Mutational analysis of a minibinder against a RelE/ParE family toxin

The starting design was a helical minibinder of 90 residues, modelled with its first two helices and their connecting loop against a type II toxin-antitoxin system RelE/ParE family toxin from Pseudomonadota. All structures and effects on binding reported here came from computational prediction, not from laboratory tests.

Target: MTLEPVSGAAKRAFDKLPKDAKEDFAKALQDVMNGRTPSMDFNPLNDLGKGIKGVIELKINGSPAYRTVYVAKFNNKVYLLHAFTKTTNGVDKQAMSVVVKRYKEIPK

Starting design: MPIEEFTADFKRRYINSVRWLFEIISDEGARRELIRNLEEALRKGELAARLEKAGIPTAARREKGSTLESLEELIEEAKRLIREMKRAVA

Binder helix 1 lay along the target's N-terminal strand and a neighbouring helical surface, with Trp20 and Leu21 against largely nonpolar side chains. The binder loop met target Glu23, and helix 2 made polar contacts with target Gln30, Asn34 and Arg36.

Benchmarked against the starting design, the first candidate, R13Y/I24H, ranked far lower for predicted binding. Binder Arg13 had touched target Thr2, and Ile24 had rested against target Lys22 and Ala26. The candidate could not be placed reliably, so neither mutation could be singled out.

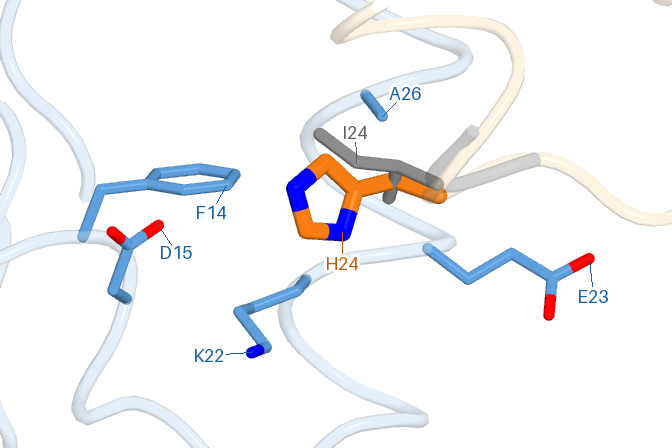
I24H beside target Phe14, Lys22, Glu23 and Ala26, with the old side chain gray, the new one orange and target residues blue. The close-ups each come from a single predicted structure, whose polar contacts are dashed; the description keeps to bonds found in a majority of the models.

With L21G/A30V, recognition of the target was predicted to deteriorate sharply, and no dependable binding mode emerged. Binder Leu21 had filled the space between target Leu3, Ala26, Gln30 and Met33, while Ala30 had sat close to target Lys27 and Gln30. Glycine removes that filling and destabilizes helices, although valine may also have contributed.

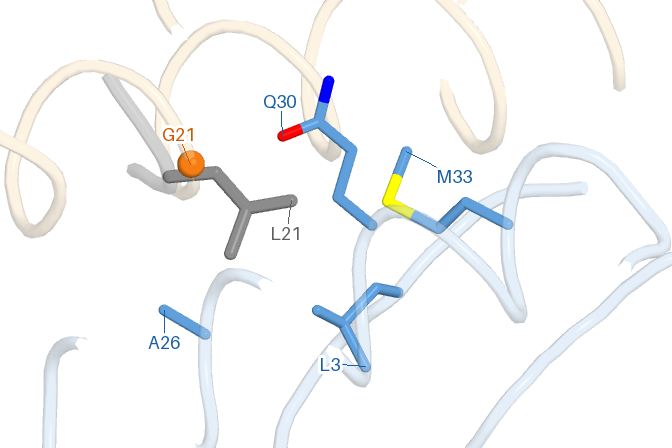
L21G, laid onto the earlier design's pose, with target Leu3, Ala26, Gln30 and Met33.

For E33Q, the computed binding call was much weaker. Binder Glu33 had formed a hydrogen bond to target Gln30 and a salt bridge with target Arg36, whereas neutral glutamine only grazed Gln30. The hydrogen bonds from binder Ala30 to target Gln30 and binder Asn37 to target Asn34 also disappeared, suggesting that the charge anchored helix 2.

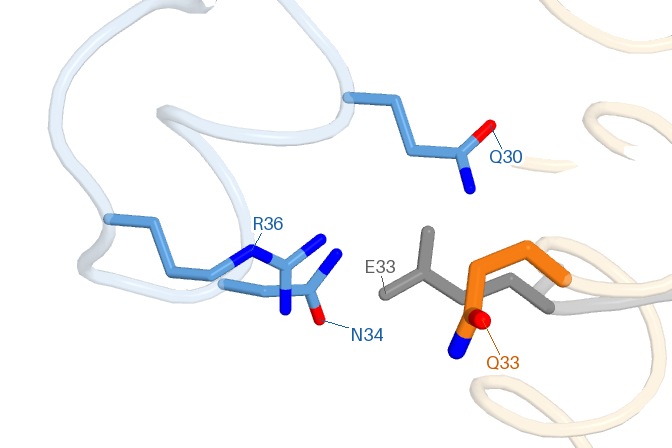
E33Q with target Gln30, Asn34 and Arg36.

The verdict on S17W was greatly reduced predicted binding. Binder Ser17 had hydrogen-bonded to the backbone of target Leu3 while fitting against Leu3 and Met33. Tryptophan left the placement uncertain, probably because it lacks the hydroxyl and was too large for this space.

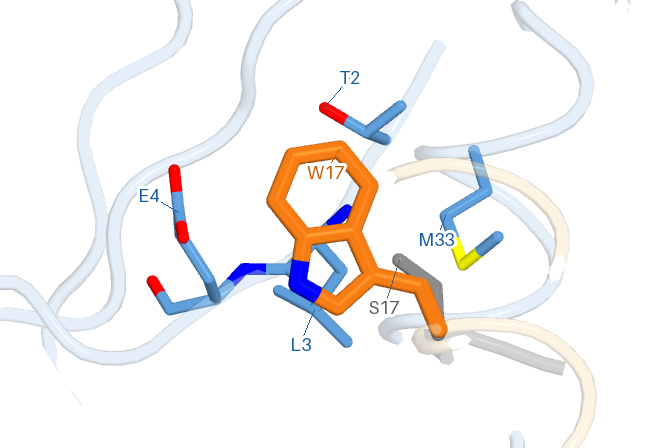
S17W, laid onto the earlier design's pose, with target Thr2, Leu3, Glu4 and Met33.

Y14W was flagged as looser in the model than the starting design. Like the tyrosine, binder Trp14 touched target Met33, and it added contact with Thr2 and a hydrogen bond to the Met1 backbone. Binder Ala30 lost touch with target Lys27, but the contacts did not clearly explain the decline.

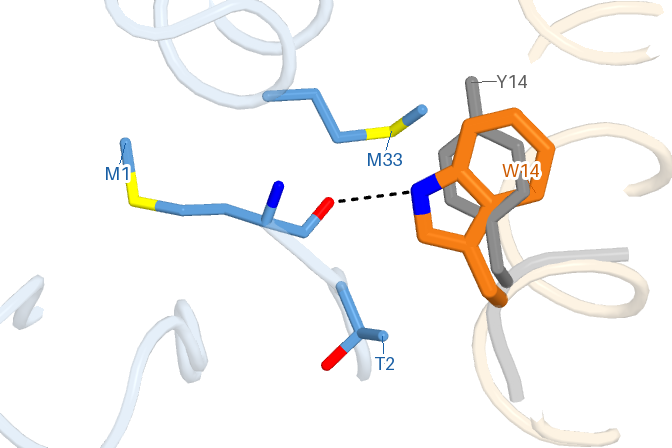
Y14W with target Met1, Thr2 and Met33.

The I24W/A30K candidate was dropped, as it was expected to bind worse. Binder Trp24 kept target Ala26 but exchanged Lys22 for Phe14. Binder Lys30 gained a salt bridge with target Asp31, while approaching the likewise positive Arg36. Either ring bulk or repulsion could have outweighed the gain.

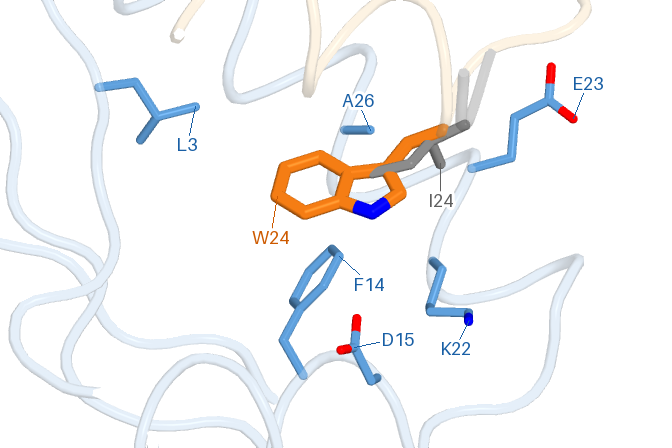
I24W with target Phe14, Lys22, Glu23 and Ala26.

Compared with the starting design, D27Y ranked far lower for predicted binding and gave no trustworthy complex. Binder Asp27 had hydrogen-bonded to target Glu23 through its backbone. Because tyrosine retains that backbone, the aspartate side chain may have mattered for shaping the loop, as it often does at the start of a helix.

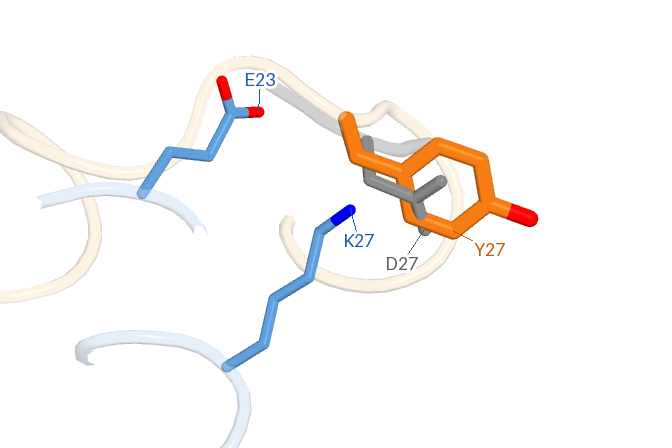
D27Y with target Glu23 and Lys27.

Under L21F, modelled recognition deteriorated. The binder's new ring kept target Leu3, Ala26 and Met33 and reached Leu29 instead of Gln30. Binder Trp20 left target Leu3 for Lys11 and Asp15, and binder Ser17 lost its snug fit against target Leu3 and Met33. The larger residue appeared to displace helix 1.

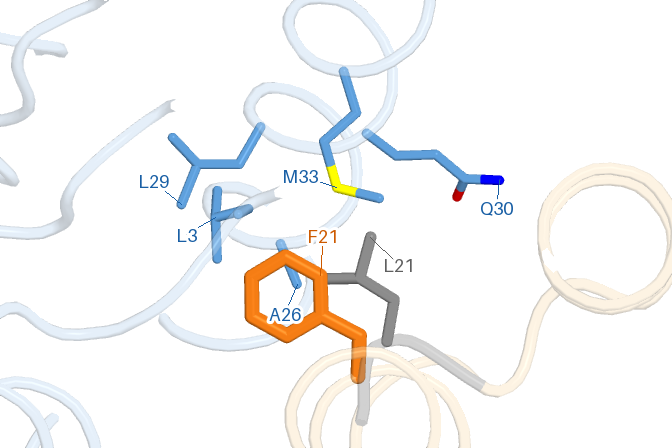
L21F with target Leu3, Ala26, Leu29, Gln30 and Met33.

The computed call on L21E/E33S was far weaker binding, without a settled pose. The candidate put a charge where binder Leu21 had met target Leu3 and Met33, and removed the acid that paired with target Arg36. Both were plausible causes, and the starting design remained the best design so far.

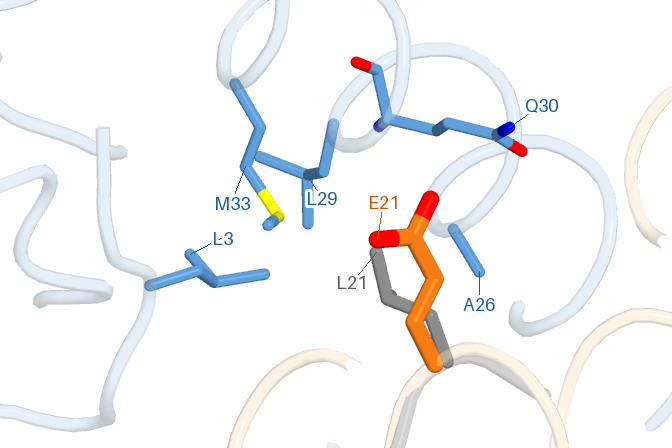
L21E, laid onto the earlier design's pose, with target Leu3, Ala26, Gln30 and Met33.

The verdict on A30R was greatly improved predicted binding, and it was carried forward. Binder Arg30 kept alanine's contact with target Lys27 and its backbone hydrogen bond to Gln30. It added a salt bridge with target Asp31 and hydrogen bonds to Ser39 and the Lys27 backbone. Binder Ile25 also reached target Gln30, while Tyr14 left target Met33. The guanidinium group can engage several acceptors at once, which presumably outweighed the nearby charge of target Arg36. Lysine had reached Asp31 without those extra hydrogen bonds, but only in a candidate that also carried I24W.

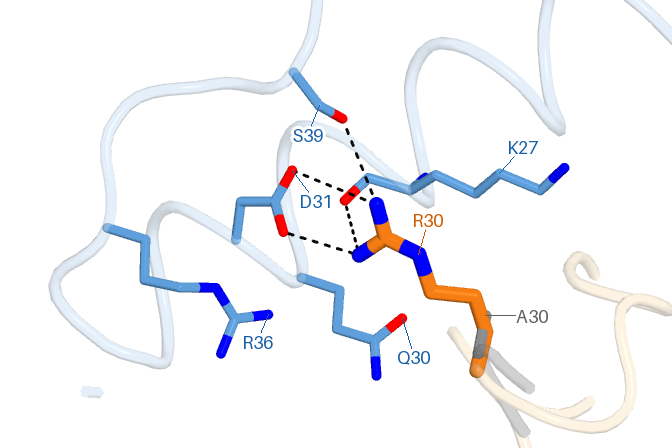
A30R with target Lys27, Gln30, Asp31, Arg36 and Ser39.

K11F/E46R was flagged as tighter in the model and joined A30R in the best design so far. Neither position touched the target consistently, before or after. Nearby, however, binder Phe10, Arg13 and Tyr14 gained contact with target Thr2, Lys77 and Met1, respectively. The benefit was probably indirect, perhaps through the seating of helix 1, and could not be assigned to one mutation.

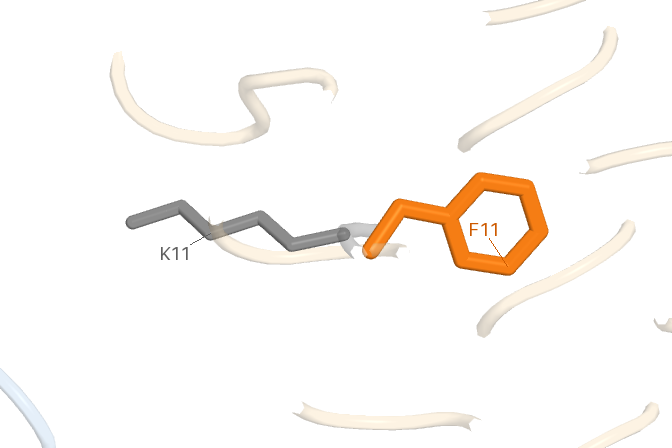
K11F, with no target residue close enough to be drawn.

The S17K/R30Q candidate was dropped for far worse predicted binding, and its position on the target was unresolved. It replaced the small binder serine at the target Leu3 backbone with a long charged residue, and removed the arginine that paired with target Asp31. Their separate costs were unknown.

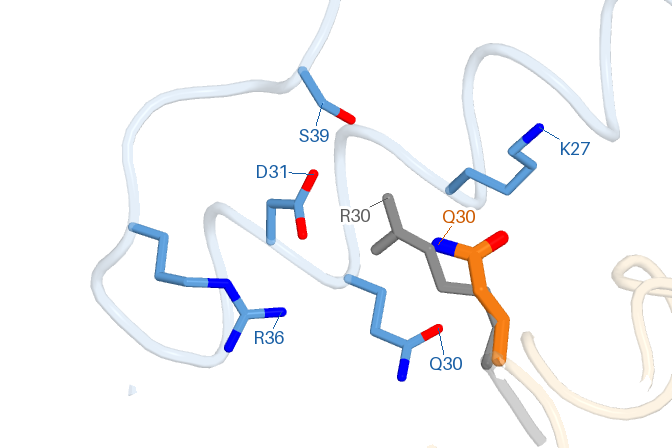
R30Q with target Lys27, Gln30, Asp31, Arg36 and Ser39.

Benchmarked against the best design so far, T7S/S66T ranked about equally for predicted binding and was not kept. These conservative exchanges, in an early binder loop and helix 3, made no lasting target contact in either form.

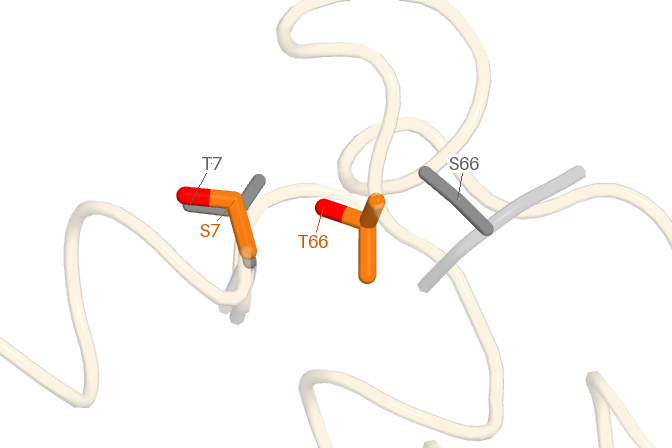
T7S/S66T, with no target residue close enough to be drawn.

With I24Y/R30T, recognition was expected to deteriorate. Binder Tyr24 kept isoleucine's contacts with target Phe14, Lys22 and Ala26, lost Glu23 and added a hydrogen bond to Asp15. Binder Thr30 only brushed target Lys27 and Gln30, giving up the bonds to Asp31 and Ser39. Binder Arg13 also lost a salt bridge with target Glu4. The shorter residue at position 30 was a likely cause, but was not tested alone.

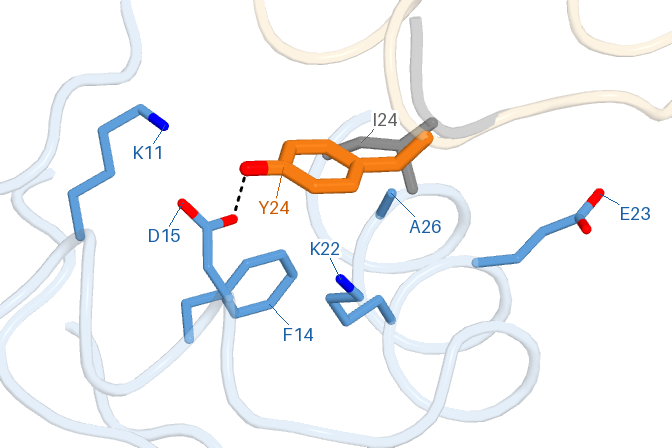
I24Y with target Phe14, Asp15, Lys22, Glu23 and Ala26.

For E72R, the computed binding call was essentially unchanged, and the mutation was not adopted. This position in binder helix 3 had no persistent target contact with either charge.

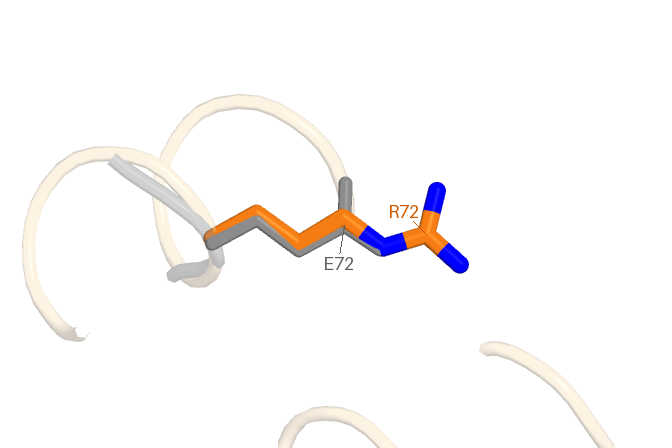
E72R, with no target residue close enough to be drawn.

The verdict on E28R was roughly unchanged predicted binding, so glutamate was retained. Although next to the binder's contacting loop, neither side chain engaged the target steadily.

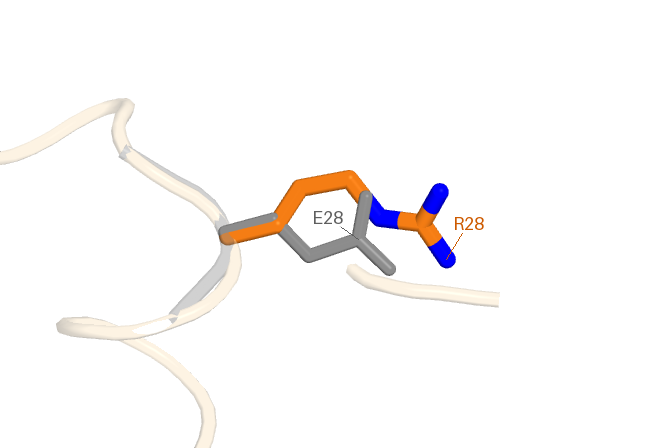
E28R, with no target residue close enough to be drawn.

R61Q was flagged as probably indistinguishable in the model from the best design so far and was set aside. It removed a charge from binder helix 3, where neither residue maintained contact with the target.

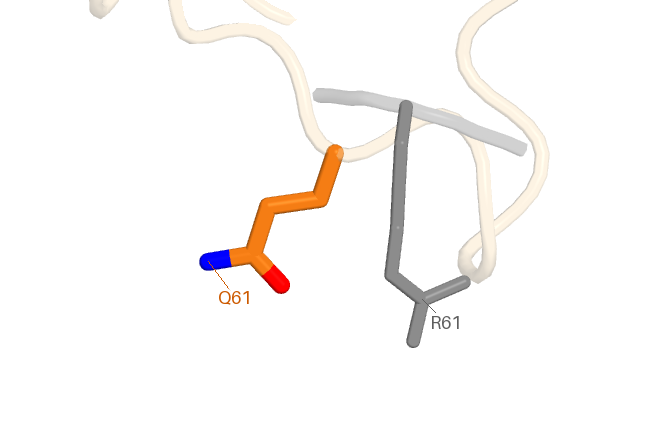
R61Q, with the old binder laid onto the new pose and no target residue close enough to be drawn.

The best design overall carried K11F/A30R/E46R. It had a confidently modelled interface and was predicted to bind far better than the starting design.

Final design: MPIEEFTADFFRRYINSVRWLFEIISDEGRRRELIRNLEEALRKGRLAARLEKAGIPTAARREKGSTLESLEELIEEAKRLIREMKRAVA

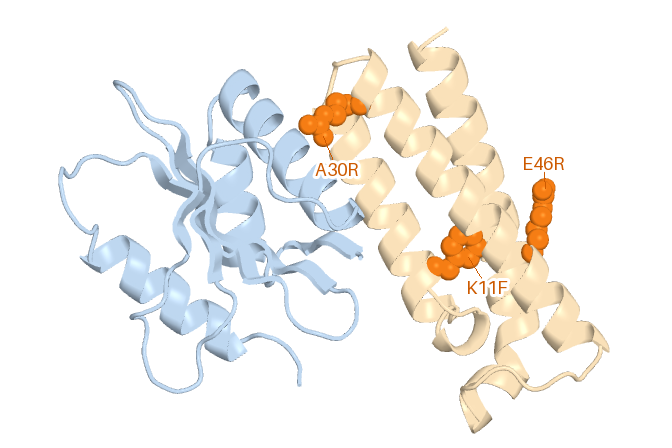
The final complex, with the target pale blue, the binder pale orange and side chains that differ from the start as orange spheres.

The predictions favored a closely fitted nonpolar centre on this target. It comprised binder Leu21 between target Leu3, Ala26 and Met33, Ile24 near target Phe14 and Ala26, and small Ser17 bonded to the target Leu3 backbone. Binder Trp20, which was never varied, covered target Leu3, Pro5, Phe14 and Leu80. Beside this centre, they favored complementary charges on helix 2, with binder Arg30 facing target Asp31 and Ser39, and binder Glu33 facing target Arg36. Aspartate was preferred to tyrosine at position 27, in the loop meeting target Glu23.

The predictions argued against larger rings at binder positions 14, 17 and 21, and against neutralizing Glu33. Candidates with rings at position 24, glycine or glutamate at 21, or shorter residues replacing Arg30 also fared worse, though always alongside a second mutation. Changes away from the interface mostly left predicted binding unaltered, with K11F/E46R the exception.